# Refining a minibinder against a DUF2203 domain-containing protein

A phenylalanine projects from a helix of the target, a DUF2203 domain-containing protein from Actinomycetes, offering its ring to a binder. Around it lie nonpolar and charged helical residues, and the site extends across neighboring strands and loops.

Target sequence: MGLFTLPEARHELDRLRPVLAEIVALRADAAELSAALATGESTGLGGLPEFKAAQARLDDLMSTVQATGAELKGFAPLLVDFPSELDGVPVLLCWLEGDTGLDWYHRADLGFAGRRRLP

Starting binder, 63 residues: SARRALIDELVELTGEVDAIWAEIGYTYKPFGSGEDSQAKVRALKRRMRRLKRRIDELFDLLA

Folding the sequences together gives this model.
Amino acid sequence: MGLFTLPEARHELDRLRPVLAEIVALRADAAELSAALATGESTGLGGLPEFKAAQARLDDLMSTVQATGAELKGFAPLLVDFPSELDGVPVLLCWLEGDTGLDWYHRADLGFAGRRRLP
Amino acid sequence: SARRALIDELVELTGEVDAIWAEIGYTYKPFGSGEDSQAKVRALKRRMRRLKRRIDELFDLLA
């Protein structure tokens, strides 16, 4: 419910890395399964039971991310914001899919367009 | 067929959930002048909850 300090957000991101990696992999699986269901064609990933399982697992993993107090702002690409404050200014510490660490922020009132590297 | 129609709806609704996520990412401004944006995000999240309830129902019907 509170704000993250930068060290707290970095520790939380590190704990979440396997969760985030599984979301990305399942997102790809779900997209392939959905396309196959739409056309009636088969895929090596399976059919409706596998699609249901992928959707259920994605929901669980996304809930795990949100339970930390982090905010999911995007799913493809995956965008995770940690509410924080720098020198009294409300900011979001942001991780974009592919970032190696939590090295970016933006002012809460500017959105992603105001993204800049942490000092 | 009835089963096919349910599968088509399932694909459509899961796609709508994905689109709502994209719209939330575009819309979300948690501070500043963003009160209308926060209301819009709340409305999008309510719609997503309704879609997910129907998606769960569809999975049950197709089980």

Along binder helix 1, I7 and V11 rest on target L37 and A38, while L10 and T14 meet that phenylalanine, target F51. Farther along, binder W21 lies against target M62, and binder Y28 against target E71 and K73. Helix 2 contributes F59 and L62 beside target L48, and a salt bridge joins binder K52 to target D59.

All structures and outcomes here come from computation, and none has been measured in the laboratory. Each step makes one or more replacements in the reference, the best design so far, which changes only when a variant outperforms it.

## The patch around target L48 and F51

Step 1 makes the replacement L62A, near the end of binder helix 2, and predicted affinity is compromised. The leucine sits against target L48, which the short alanine only grazes. The loss probably reflects poorer burial of this nonpolar side chain, so the starting design remains the reference.

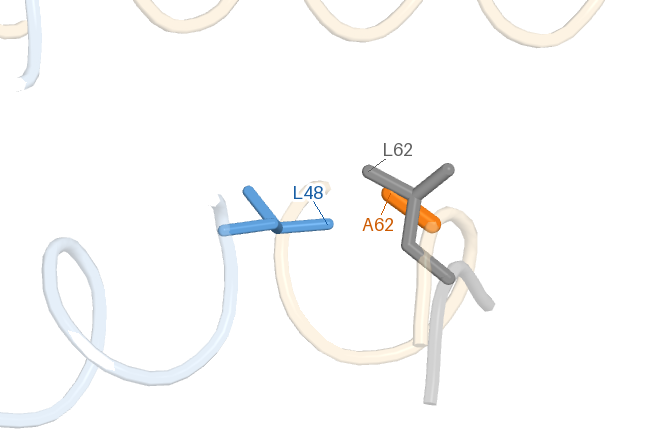
Binder L62A beside target L48, with the old side chain in gray, the new one in orange and the target in blue. These views use one predicted model apiece and draw its polar contacts as dashes; the text goes by what most predictions agree on, which may be fewer bonds.

Step 2 tries R3L/F59N, which in this model appears to leave the binder far worse at binding the target. In the reference, binder R3 merely brushes target L48, but binder F59 nestles against target L48, F51 and K52. The variant cannot be placed reliably on the target, so its contacts are unknown. Trading a large ring for a small polar amide is a plausible cause, although R3L may contribute.

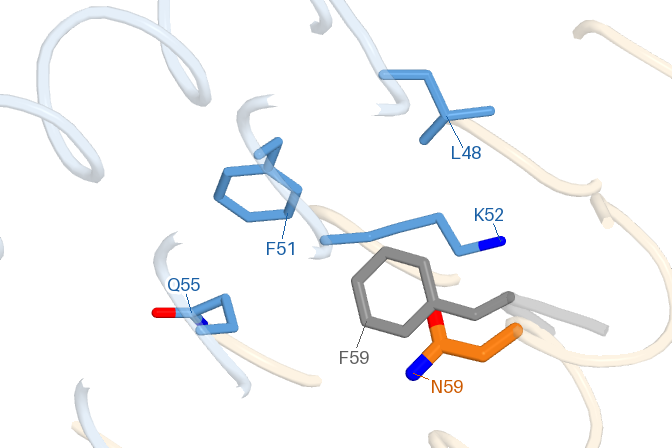
Binder F59N with target L48, F51, K52 and Q55.

After L10F/F59P in step 3, the binder is predicted to bind much more loosely. Both original residues touch target F51, one from each binder helix, and no dependable binding arrangement emerges once they change. Proline removes the ring at position 59 and tends to disrupt a helix, while phenylalanine may crowd position 10. This step cannot separate the two effects.

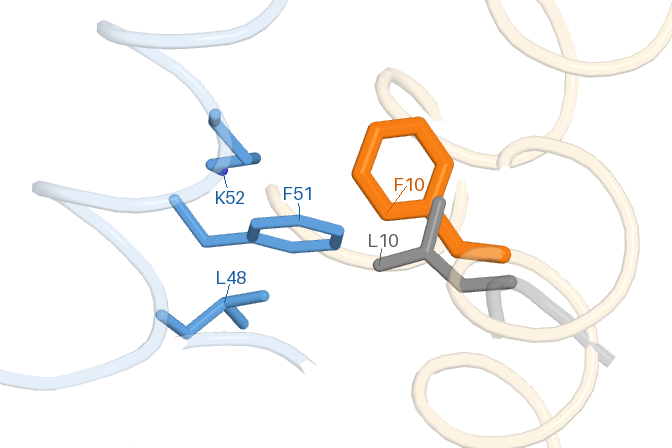
Binder L10F with target L48, F51 and K52.

Step 4 introduces F59H/L62Y, which greatly reduces modelled binding. Binder F59 and L62 together cover target L48 with purely nonpolar side chains. Histidine and tyrosine are aromatic, but their polar atoms may be costly to bury there. That remains an inference, since the variant's position on the target is uncertain.

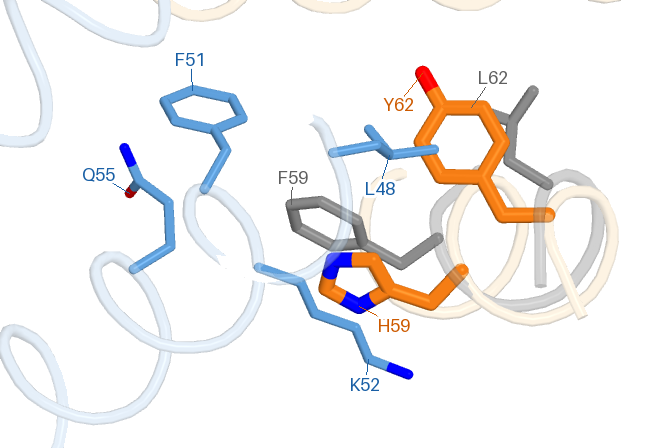
Binder F59H/L62Y, laid onto the reference pose, with target L48, F51, K52 and Q55.

## Along binder helix 1

Step 5 combines L10F/G25L/P30V, and predicted affinity is severely compromised. In the reference, binder L10 presses on target F51, while binder G25 and P30 lightly touch target K73 and L92, respectively. The variant has no trustworthy pose. L10F again accompanies a large loss, but again it has partners that could be responsible.

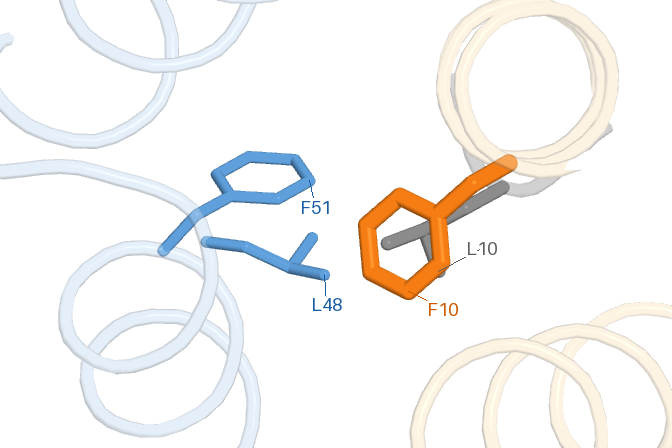
Binder L10F with target L48 and F51.

Step 6, L10Y/V11L/I24R, appears in the model to make the binder much poorer at binding. Binder L10 and V11 originally fit against target F51 and A38, whereas binder I24 has no lasting contact. Enlarging adjacent contact residues could keep the helix from seating, but there is no reliable complex in which to check this.

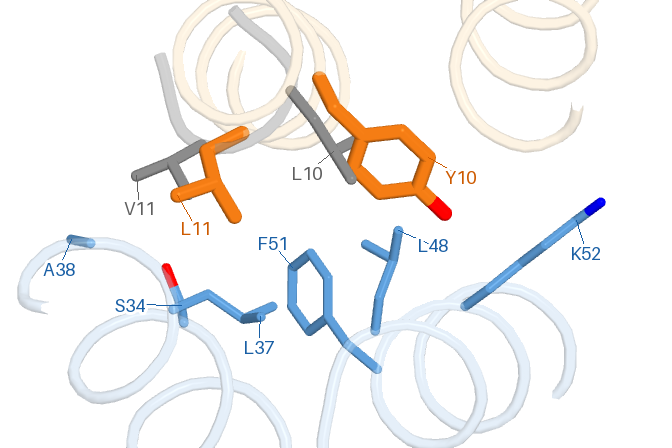
Binder L10Y/V11L with target S34, L37, A38, L48, F51 and K52.

After Y28F/F59M/L62A in step 7, the binder is expected to hold the target far more loosely. Binder Y28 hydrogen-bonds to target E71 in the reference, and phenylalanine lacks its hydroxyl. The other replacements trim the side chains that cover target L48, and the variant finds no convincing placement. Because L62A alone costs less, Y28F, F59M or both probably add to the damage.

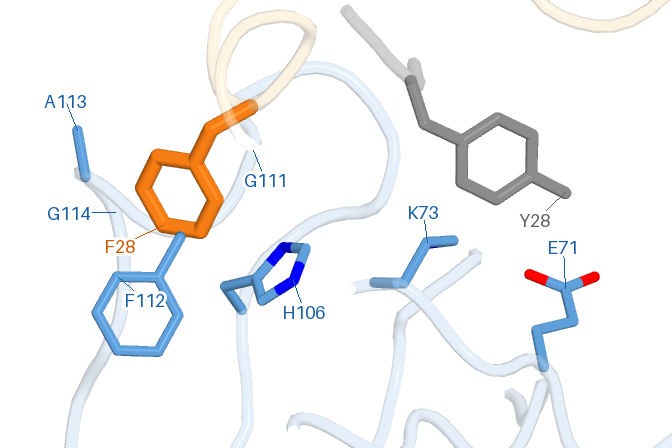
Binder Y28F, laid onto the reference pose, with target residues including E71, K73 and F112.

Step 8 makes the single replacement G25D, which sharply reduces predicted binding. The glycine, late in binder helix 1, only skims target K73, yet with aspartate the model no longer settles on a pose. A nearby lysine therefore does not guarantee that an acid will help. The position may lack room for a side chain, or may need a backbone shape that glycine adopts most easily.

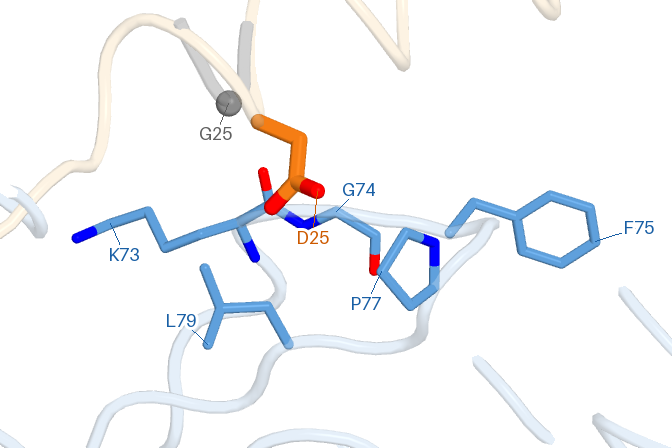
Binder G25D, laid onto the reference pose, with target K73, G74, F75, P77 and L79.

Step 9 applies T14S/T27I, still to the starting design, and predicted affinity is improved. Serine at binder position 14 keeps only a light touch on target F51 and Q55, where threonine fits snugly. Position 27 has no steady contact before or after.

The binder also shifts on the target. Its W21 reaches target G74, and the backbones of its Y28 and K29 hydrogen-bond to the backbone of target F112. In exchange, binder Y28 stops leaning on target E71, and binder F31 gives up target P90 and A108. The new backbone pairing may explain the gain, though neither replacement can be credited alone. T14S/T27I becomes the reference.

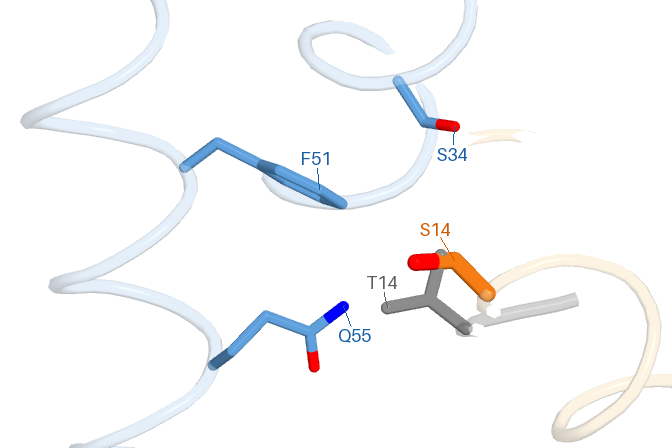
Binder T14S with target S34, F51 and Q55.

Step 10 adds D18L, in the middle of helix 1, and the modelled binder appears worse at binding. The aspartate has no steady partner, whereas leucine settles against target F75, a natural nonpolar match. However, the pose moves. Binder S14 gains packing with target F51, and binder W21 with target S63 and Q66, but W21 loses target L72 and binder V11 loses target L37 and A38. The new contacts seem not to repay those given up.

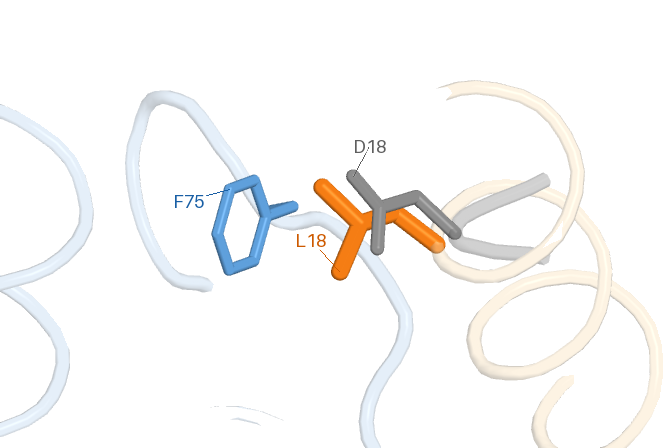
Binder D18L beside target F75, with the old binder laid onto the new pose.

After S14T/D18L/K45H in step 11, the prediction is for looser binding. Threonine restores close contact with target F51 and Q55, leucine again meets target F75, and the histidine on binder helix 2 grazes target Q66. Yet the binder shifts, parting its W21 from target G74 and costing its Y28 both the contact with target K73 and the backbone bond to target F112. Step 10 makes D18L the likely culprit, and T14S/T27I remains the reference.

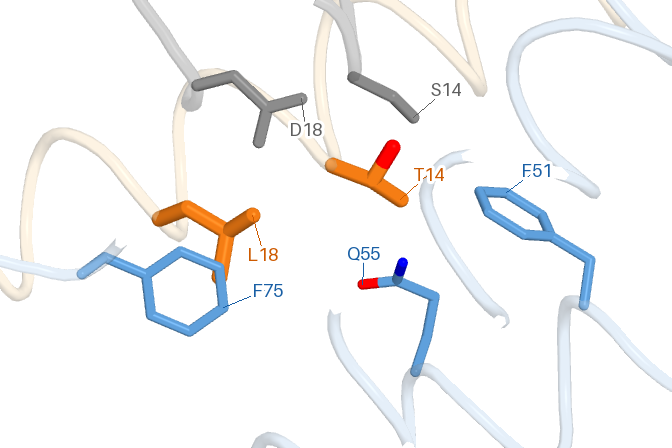
Binder S14T/D18L with target F51, Q55 and F75.

## The target's F112 loop and the helical patch

Step 12 installs R4Y/Y28W/F59W, which is computed to reduce binding greatly. In the reference, binder R4 hydrogen-bonds to the backbone of target L37, binder Y28 engages target K73 and F112, and binder F59 fills the patch at target F51. Bulky new rings at such widely spaced contacts may prevent a close fit. With no credible pose for the variant, the blame cannot be divided.

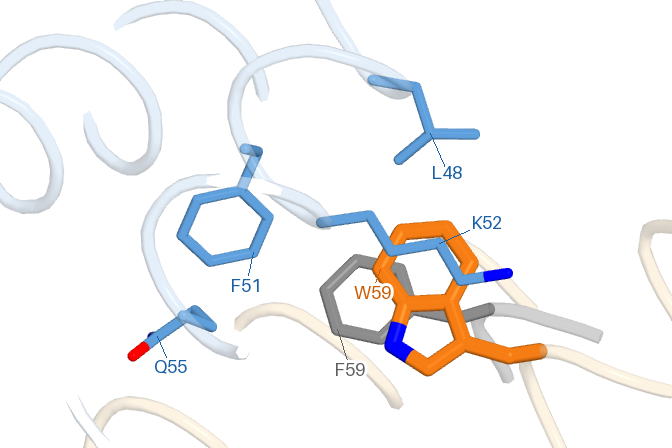
Binder F59W with target L48, F51, K52 and Q55.

Step 13 tests G32V/F59Y, and predicted affinity is badly compromised. Binder G32, in the loop between the helices, brushes target A108, L110 and G111, while valine makes no steady contact. Tyrosine at position 59 retains target L48 and K52 but loses F51. Binder L10 also loses that ring, although binder S14 gains it, and binder K29 loses a backbone bond to target A113. The added hydroxyl may disturb the nonpolar patch, valine may restrict the loop, or both.

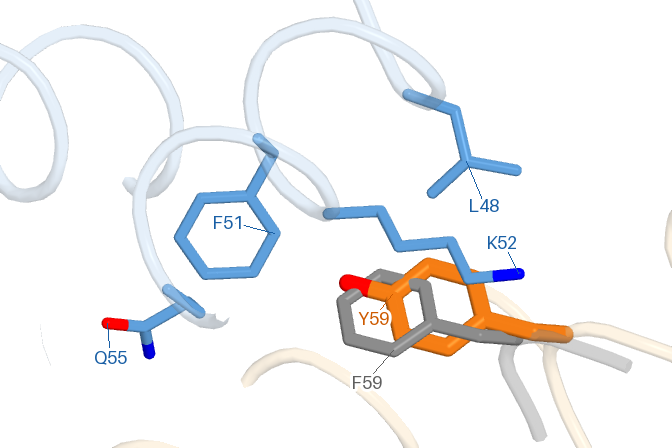
Binder F59Y with target L48, F51, K52 and Q55.

Step 14, D18L/K29R, appears in this model to leave the binder less able to bind. Binder K29, near the end of helix 1, rests on target F112 and pairs with the backbone of target F112 and A113. In the variant, leucine again finds target F75 and the pose moves, leaving the arginine without a steady partner and breaking the bond from binder Y28 to target F112. Since D18L alone displaces the binder, this says little about arginine itself.

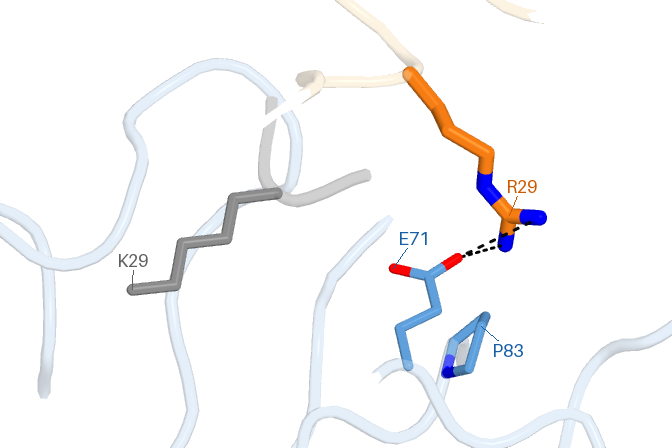
Binder K29R with target E71 and P83, the old binder laid onto the new pose.

After E12R/S14T/K29R in step 15, the binder is predicted to bind tighter. Here binder R29 keeps the backbone bonds to target F112 and A113, though not the lysine's packing. Binder T14 sits against target F51, and binder S33 gains a backbone bond to target A108. Position 12 has no steady contact with either charge. Firmer contact at both the patch and the loop may account for the gain, but no single replacement is isolated. All three pass into the new reference.

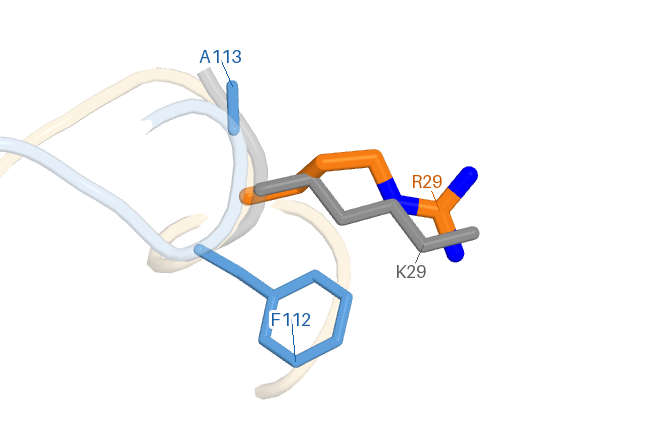
Binder K29R with target F112 and A113.

Step 16 makes the replacement P30Q, which boosts predicted binding. Proline and glutamine alike only skim target G111. Nearby, binder R29 comes to rest on target F112, while the backbone bonds from binder Y28 to target F112 and from binder R29 to target A113 disappear. Removing proline may let this segment relax, but the contacts do not clearly explain the gain. P30Q is kept.

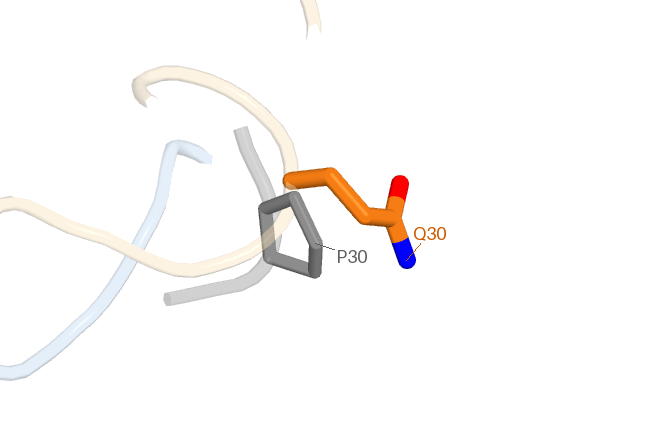
Binder P30Q, with no target residue close enough to be drawn.

## The whole interface

The best design carries E12R/T27I/K29R/P30Q, with position 14 back to threonine. It is predicted to bind far better than the starting design, and its interface is modelled with confidence.

Final sequence: SARRALIDELVRLTGEVDAIWAEIGYIYRQFGSGEDSQAKVRALKRRMRRLKRRIDELFDLLA

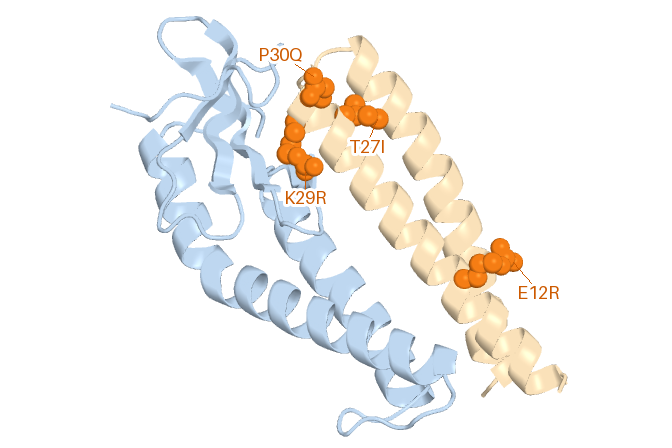
The final complex, with the target in pale blue, the binder in pale orange and side chains that differ from the start as orange spheres.

The predictions favor a closely fitted, mostly nonpolar cover for target L48 and F51, supplied by binder L10, T14, F59 and L62. Leucine does better than alanine at position 62. Every variant that replaces L10 or F59 fares much worse, although each carries other changes too. Nearby, binder I7 and V11 provide aliphatic contact with target L37 and A38, binder R4 bonds to the backbone of target L37, and the positive charge of binder K52 pairs with target D59.

Across the site, the favored design sets the broad ring of binder W21 against target M62, L72, G74 and F75. Binder Y28 and S33 engage target K73, and the backbones of binder R29 and S33 pair with target F112 and A108. The retained replacements mostly have little direct side-chain contact, so they may act by adjusting how the binder sits, and only glutamine at position 30 is shown to help by itself.

The predictions argue against aspartate at binder position 25 and, less directly, against polar or oversized side chains facing target F51. They also disfavor leucine at binder position 18, where an attractive new contact comes with a shift that breaks existing ones.